# Mutating a nanobody against a bacterial PIN domain-containing protein

Target, a bacterial PIN domain-containing protein: MSCFLDTHITIWLYEKRLDLLSEKAKQYIEKNDLFISPVVKLEIEYLFEIKKIKDNSETICNFLEKTIDLKIEKSSFPEIIKISLNEKWTRDPFDRIIVAHSKLKDYTLISKDKKINKNYFRTLY

Starting nanobody, numbered sequentially along the chain: EVQLVESGGGLVQTGDSLRLSCAASGSISSDSAMAWFRQAPGKQRELVARVLGGNIEDYADFAKVRFTISRDTAKQTVYLQMSSLRPEDTAVYYCAVAGNGQVYWGQGTQVTVSS

This is the structural model for those sequences.
Amino acid sequence: MSCFLDTHITIWLYEKRLDLLSEKAKQYIEKNDLFISPVVKLEIEYLFEIKKIKDNSETICNFLEKTIDLKIEKSSFPEIIKISLNEKWTRDPFDRIIVAHSKLKDYTLISKDKKINKNYFRTLY
Amino acid sequence: EVQLVESGGGLVQTGDSLRLSCAASGSISSDSAMAWFRQAPGKQRELVARVLGGNIEDYADFAKVRFTISRDTAKQTVYLQMSSLRPEDTAVYYCAVAGNGQVYWGQGTQVTVSS
């Protein structure tokens, strides 16, 4: 099976902050193939640029690729965007695209975000 | 096209048990997420329980002790076993399936719990 990680989960895995994840989320991550939307990489770079995190997106993504086989999912961006137009429950374009990408693939999304959990029921925390 | 049919609702007394069933017609993946939601009069629809791929179960706080979700993948059917029912459990219960990039909903089955 396969799952998506949101941006915060990706960063927490890099920082080894497994204490921030539920036991069910940790078990799911350990048992599944791991993917992120390309927009997660963009959001990581944005967070680095505004000094919210210390390492850039290449460092984080390359480390996770080598250590946990994290992959960037390669679905058509126009198809993802088409679905994202319906995600009106948030003004955060990163969250709209991440949820839309997860819906397109029918993958479980690992996320602690309460709005995402309320609006995408294949979300696990 | 996926169609969902709920059954098992009804009028019961406080303390009773009920088992809701929801059968999906049409093709869904065995990895599809299936869920039960409920909506009481004048309230927003709320998650009761869900089963994700790999048969991972997740429950709302109010449901964790008294309700059990289960799935028969071969029958494309999800169940909700409700026990120790209370008047505040009175609601229309809806089945939902996430698949093919969208969420399918059933028509709902009424559960009424009297004092």

Every structure and binding effect described here is computed, and none has been measured.

## Mutant 1

Problem: Would changing glycine 53 to arginine and aspartate 58 to lysine, both in CDR2, hurt the binder's grip on the target?

Solution: Yes, it is predicted to weaken binding. The pair makes CDR2 more positive, but neither design docks reliably, so contacts cannot explain the loss. The starting design remains the current lead.

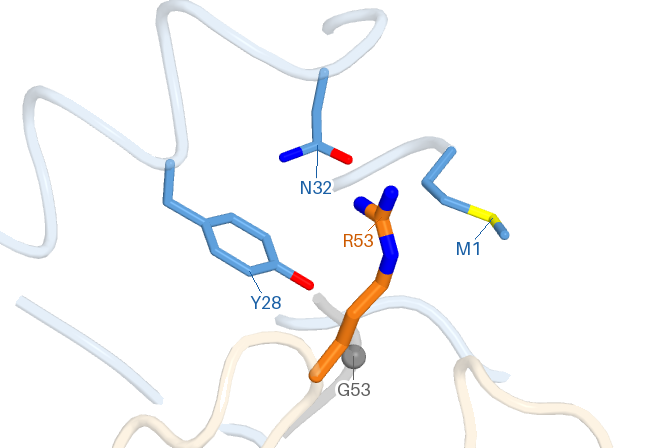
Glycine 53 to arginine, with target Met1, Tyr28 and Asn32 (old side chain gray, new one orange, target residues blue). These views use one predicted model apiece and draw its polar contacts as dashes; only those that persist from model to model count as bonds in the text.

## Mutant 2

Problem: With glycine 101 to lysine in CDR3, is binding tightened or loosened?

Solution: Loosened, by the look of the prediction. A long, charged side chain replaces the most flexible residue, but the binder's placement is too uncertain to show which property matters. The mutation is dropped.

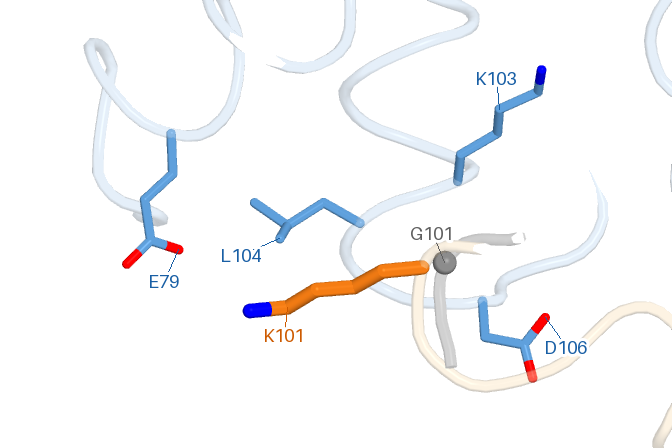
Glycine 101 to lysine, with target Glu79, Lys103, Leu104 and Asp106.

## Mutant 3

Problem: How does valine 97 to isoleucine in CDR3 fare against the current lead?

Solution: It fares about equally in the prediction. This conservative swap adds one carbon and leaves the binding position unresolved. Valine stays.

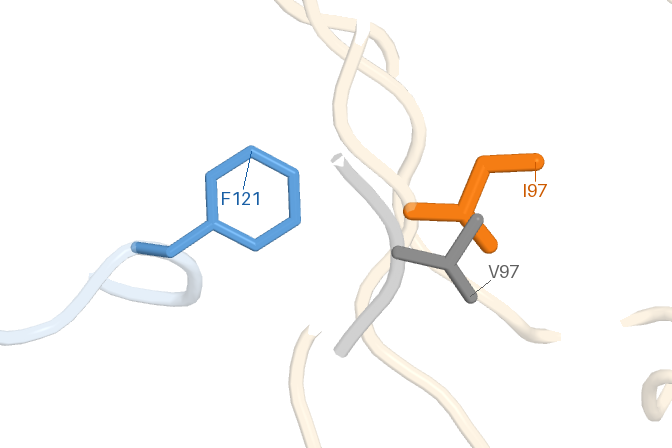
Valine 97 to isoleucine, with target Phe121.

## Mutant 4

Problem: Would leucine 52 to lysine in CDR2 hurt the binder's grip?

Solution: Yes, weaker binding is expected. A hydrophobic side chain becomes a charged one, though without a dependable model of the complex the cause is unclear. Leucine stays.

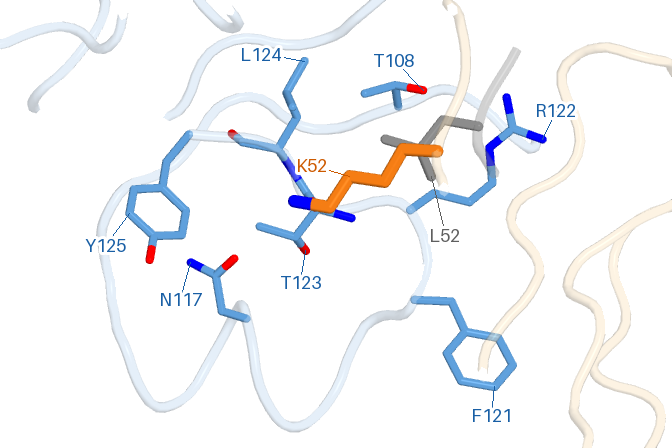
Leucine 52 to lysine, with target Thr108, Asn117 and Phe121 through Tyr125.

## Mutant 5

Problem: With serine 32 to alanine in CDR1 and alanine 98 to serine in CDR3, is binding tightened or loosened?

Solution: Tightened, according to the model, and the binder now settles into a definite position. Its Ser98 rests against Phe121 and Arg122 in a target loop, while its Ala32 grazes that arginine. Moving a hydroxyl from one binder loop to another may suit this partly polar surface, but neither mutation can be credited alone. Both enter the current lead.

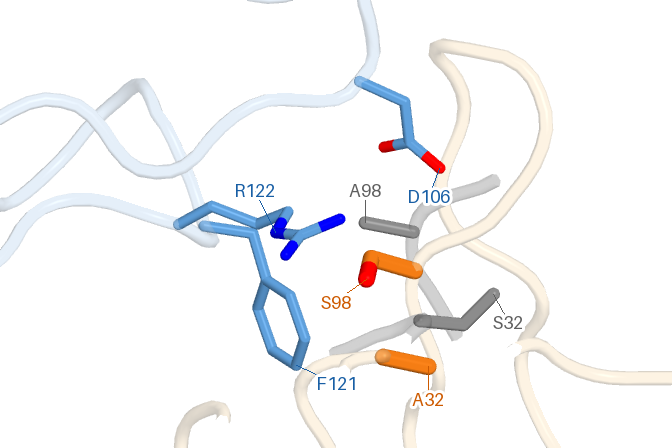
Alanine 98 to serine and serine 32 to alanine, with target Asp106, Phe121 and Arg122.

## Mutant 6

Problem: How does alanine 96 to phenylalanine in CDR3 compare with the current lead?

Solution: Predicted binding is about equal. Both side chains pack against target Phe121. The binder's Leu47 and Arg50 gain contact with that ring as its Ser98 loses it, so the added bulk seems merely to redistribute the packing. Alanine stays.

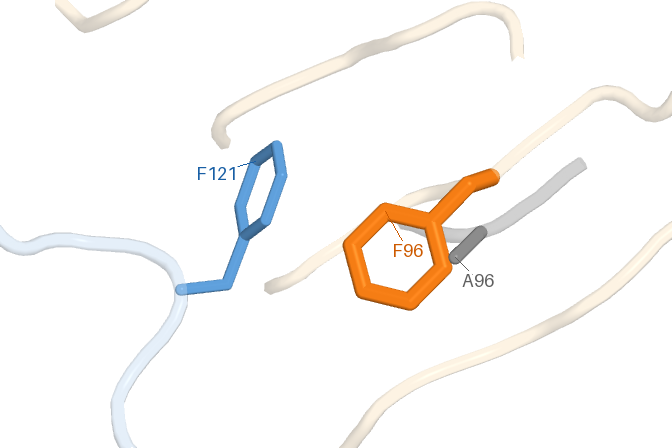
Alanine 96 to phenylalanine, with target Phe121.

## Mutant 7

Problem: Would isoleucine 56 to phenylalanine in CDR2 hurt the binder's grip?

Solution: No, it is predicted to improve it. Like isoleucine, the ring lies against the target's helical Lys24 and Tyr28 and its loop residue Leu124. Binder Leu52 now reaches Tyr28 too, while the backbone of binder Glu57 loses a hydrogen bond to Lys24. A broad aromatic face probably fits this patch of nonpolar surfaces better. Phe56 joins the current lead.

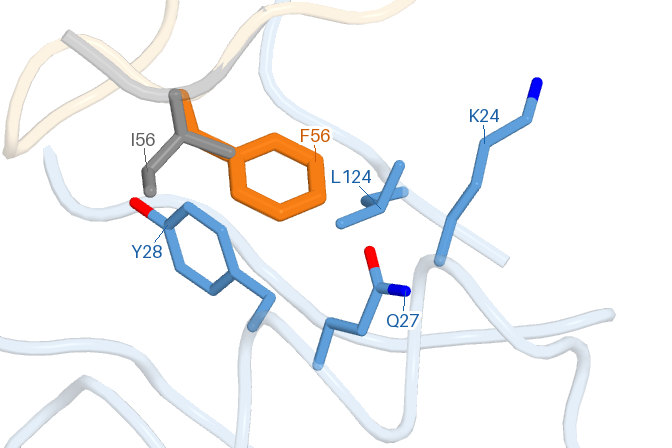
Isoleucine 56 to phenylalanine, with the old binder laid onto the new pose beside target Lys24, Gln27, Tyr28 and Leu124.

## Mutant 8

Problem: With aspartate 31 to asparagine in CDR1, is binding tightened or loosened?

Solution: Seemingly neither, in the model. Asparagine gives up packing against target Met1 but keeps the hydrogen bond to target Arg122. That bond uses the binder's backbone, which may explain why the charge is dispensable in this design. Aspartate is retained.

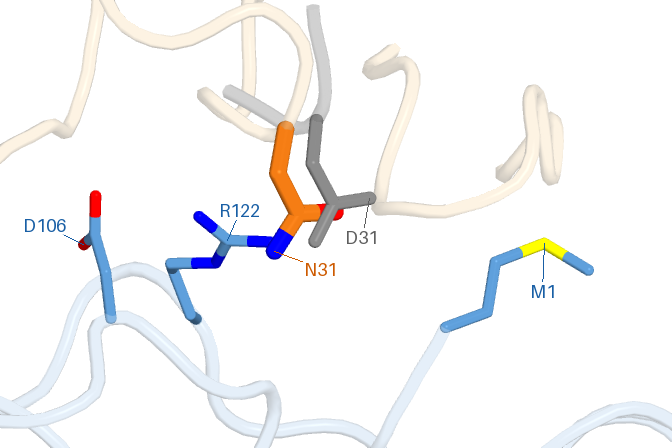
Aspartate 31 to asparagine, with target Met1, Asp106 and Arg122.

## Mutant 9

Problem: How does leucine 52 to arginine with aspartate 58 to glycine, both in CDR2, fare against the current lead?

Solution: It fares far worse in the prediction. Leucine packed against target Tyr28 and Leu124, and aspartate formed a salt bridge with target Lys24. The mutant no longer docks reliably. Burying a charge and removing an ion pair could each be responsible, and both mutations are discarded.

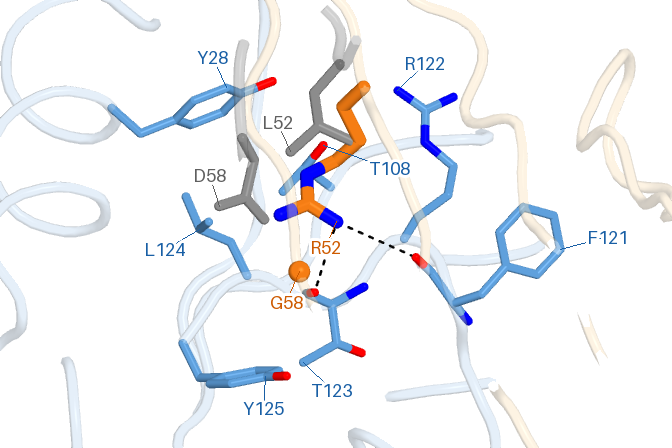
Leucine 52 to arginine and aspartate 58 to glycine, with target Tyr28, Thr108 and Phe121 through Tyr125.

## Mutant 10

Problem: Would valine 103 to threonine in CDR3 hurt the binder's grip?

Solution: No, the model expects a better grip. Threonine has nearly valine's shape, with a hydroxyl in place of a methyl, and still packs against target Phe121. Elsewhere, target Arg122 gains a salt bridge with binder Asp31 and packing from binder Leu52. The benefit may therefore be indirect, through a small shift in how the binder sits. Thr103 is carried into the current lead.

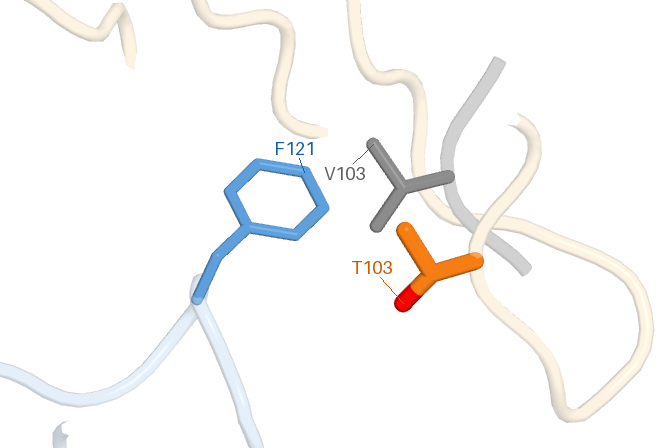
Valine 103 to threonine, with target Phe121.

## Mutant 11

Problem: With alanine 32 to aspartate in CDR1, is binding tightened or loosened?

Solution: Greatly loosened, by the look of the prediction. Alanine only brushed target Asp106 and Arg122, whereas aspartate puts a negative charge close to Asp106, and repulsion is the likely problem. The binder's Asp31 loses its salt bridge, and its Gly53 loses a backbone hydrogen bond to target Tyr28. A new hydrogen bond from binder Gln44 to target Lys118 does not compensate. Alanine stays.

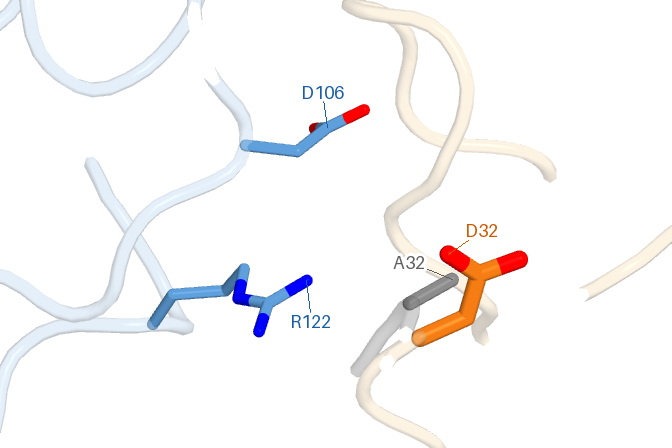
Alanine 32 to aspartate, with target Asp106 and Arg122.

## Mutant 12

Problem: How does serine 29 to glycine in CDR1 with aspartate 58 to asparagine in CDR2 compare with the current lead?

Solution: Its predicted binding is much worse. Position 29 loses a faint contact with target Asp106. Position 58 leaves its salt bridge with target Lys24 and merely skims target Asn117 and Thr123 through Tyr125. Despite new hydrogen bonds elsewhere, the binder's Leu52 and Gly53 release Tyr28, and its Phe56 releases Lys24. The missing charge plausibly unmoors CDR2 from the helix, although the glycine may contribute. Neither mutation is kept.

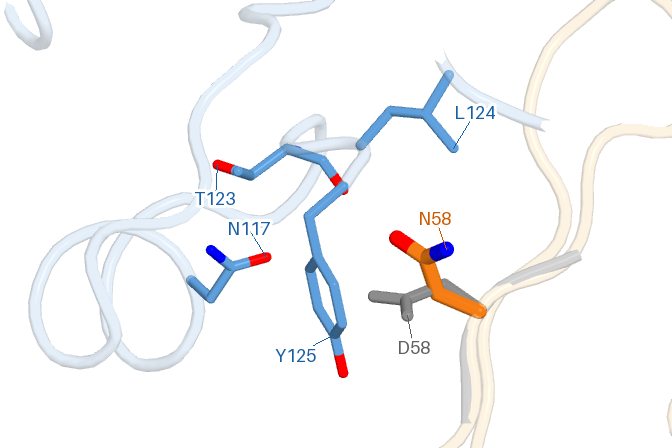
Aspartate 58 to asparagine, with the old binder laid onto the new pose beside target Asn117, Thr123, Leu124 and Tyr125.

## Mutant 13

Problem: Would arginine 50 to phenylalanine in CDR2 hurt the binder's grip?

Solution: Yes, it is predicted to weaken binding sharply. Arginine hydrogen-bonds to the backbone of target Phe121 and Thr123. Phenylalanine packs against target Phe121 and Leu124 but cannot make those bonds, which probably hold the binder in register. Binder Phe56 slides from target Lys24 to Gln27 and Lys31, and the binder's Asp31 salt bridge and Gly53 hydrogen bond disappear. Arginine stays.

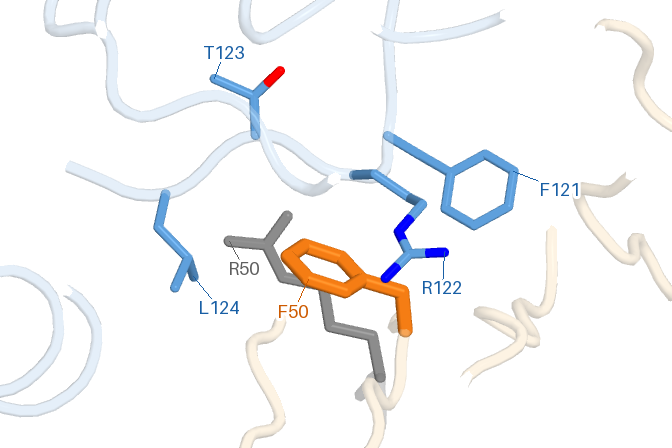
Arginine 50 to phenylalanine, with target Phe121, Arg122, Thr123 and Leu124.

## Mutant 14

Problem: With leucine 52 to tyrosine in CDR2, is binding tightened or loosened?

Solution: Much loosened, the model suggests. Leucine sits among target Tyr28, Arg122 and Leu124. Tyrosine keeps the latter two, adds Thr108 and Thr123, and hydrogen-bonds to the Thr123 backbone, but leaves Tyr28. The binder's Gly53 also loses Tyr28, and its Phe56 loses Leu124. The larger, more polar side chain appears to gain contacts at its neighbors' expense. Leucine stays.

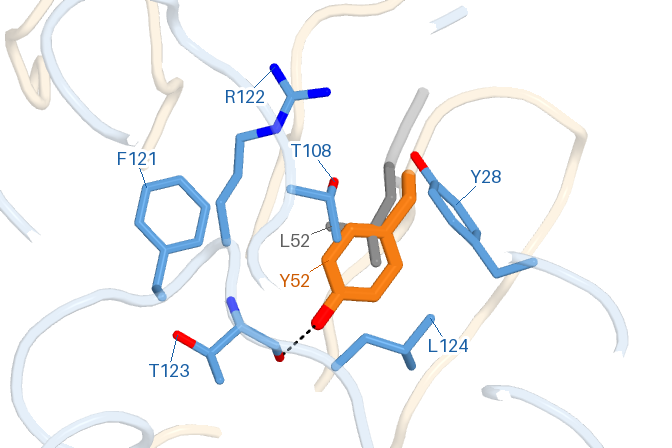
Leucine 52 to tyrosine, with target Tyr28, Thr108 and Phe121 through Leu124.

## Mutant 15

Problem: How does leucine 52 to tyrosine with glycine 53 to serine, both in CDR2, fare against the current lead?

Solution: It fares far worse in the prediction. The current lead meets target Tyr28 through leucine's side chain and glycine's backbone, but the mutant finds no dependable placement. Tyrosine is already costly alone, and serine evidently does not rescue it. Both are dropped.

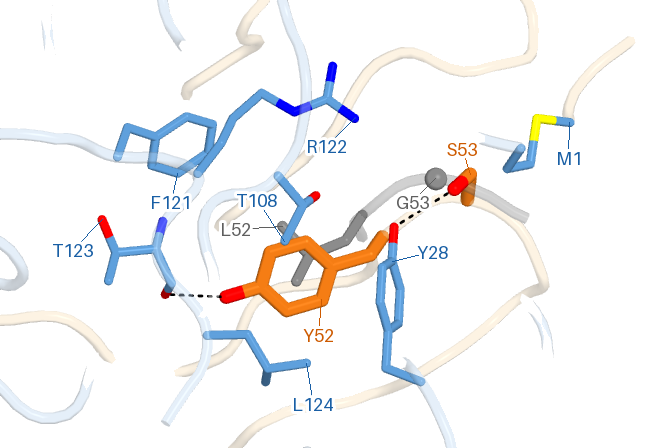
Leucine 52 to tyrosine and glycine 53 to serine, with target Met1, Tyr28, Thr108 and Phe121 through Leu124.

## Mutant 16

Problem: Would glycine 99 to histidine in CDR3 hurt the binder's grip?

Solution: Yes, much weaker binding is expected. Both residues make only glancing contact with target Asp106. The backbone of binder Asn100 gains a hydrogen bond to Asp106, but binder Asp31 loses its salt bridge with target Arg122. Local contacts explain little, and the loop may need glycine's small size or flexibility. Glycine stays.

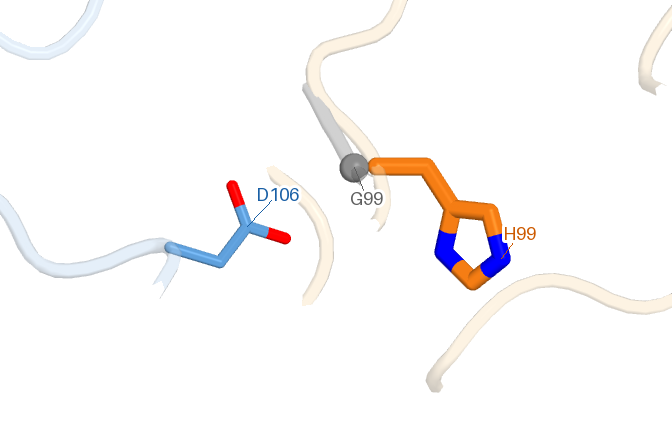
Glycine 99 to histidine, with target Asp106.

## Mutant 17

Problem: With glycine 54 to lysine in CDR2 and glycine 99 to leucine in CDR3, is binding tightened or loosened?

Solution: Loosened considerably, going by the prediction. Position 54 loses its light touch on target Met1, and position 99 still only grazes target Asp106. The binder's CDR3 backbone gains hydrogen bonds to target Lys103 and Asp106, but its Asp31 loses both bonds to Arg122 and its Gly53 loses Tyr28. This echoes the histidine result at position 99, though the lysine may share the blame. Neither mutation is kept.

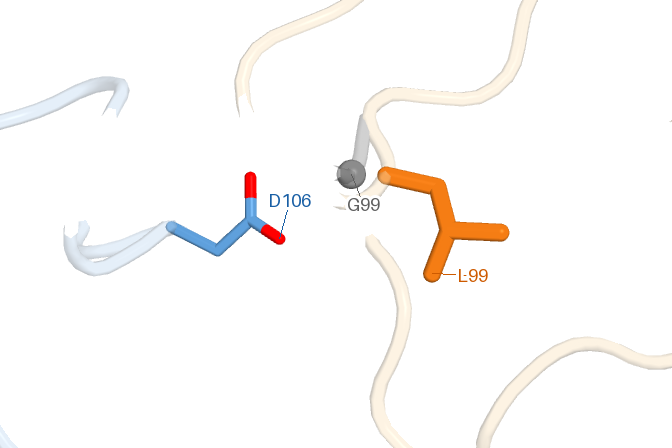
Glycine 99 to leucine, with target Asp106.

## What this target wants from a binder

The best design is mutant 10, predicted to bind far better than the start and with a confidently modelled interface. It carries serine 32 to alanine, isoleucine 56 to phenylalanine, alanine 98 to serine and valine 103 to threonine.

Final sequence: EVQLVESGGGLVQTGDSLRLSCAASGSISSDAAMAWFRQAPGKQRELVARVLGGNFEDYADFAKVRFTISRDTAKQTVYLQMSSLRPEDTAVYYCAVSGNGQTYWGQGTQVTVSS

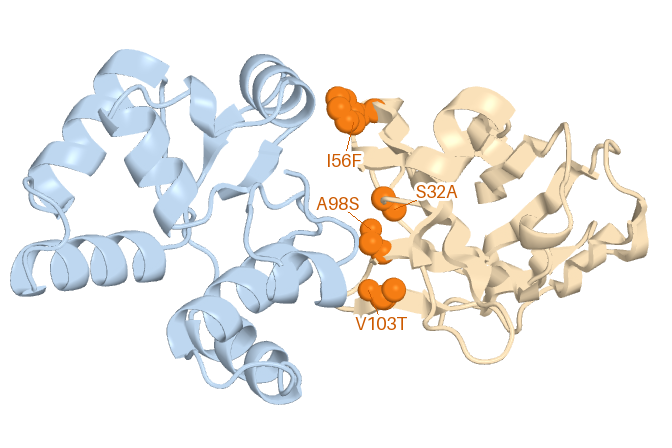
The whole final complex, with the target pale blue, the binder pale orange and the side chains that differ from the start as orange spheres.

The predictions favor surrounding target Phe121 with the binder's Ala33, Ala35, framework Phe37, Ala96, Ser98 and Thr103. Extra bulk at position 96 brings no gain. Beside this cluster, they favor precise polar partners: binder Ser98 hydrogen-bonds to Asp106 and Arg122, Asp31 forms a salt bridge with Arg122, and Arg50 donates hydrogen bonds to the backbone of Phe121 and Thr123.

Around target Lys24, Tyr28 and Leu124, the models prefer a medium-sized hydrophobic residue at binder position 52 and an aromatic ring at 56. Binder Gly53 offers its backbone to Tyr28, and Asp58 pairs with Lys24. Every mutant altering 53 or 58 is predicted to bind worse, although each also carries a second mutation.

The predictions argue against an acid at binder position 32, a charged or bulky residue at 52, a purely nonpolar ring at 50 and a large side chain at 99. New contacts elsewhere do not appear to repay a loosened hold on target Tyr28 or Arg122.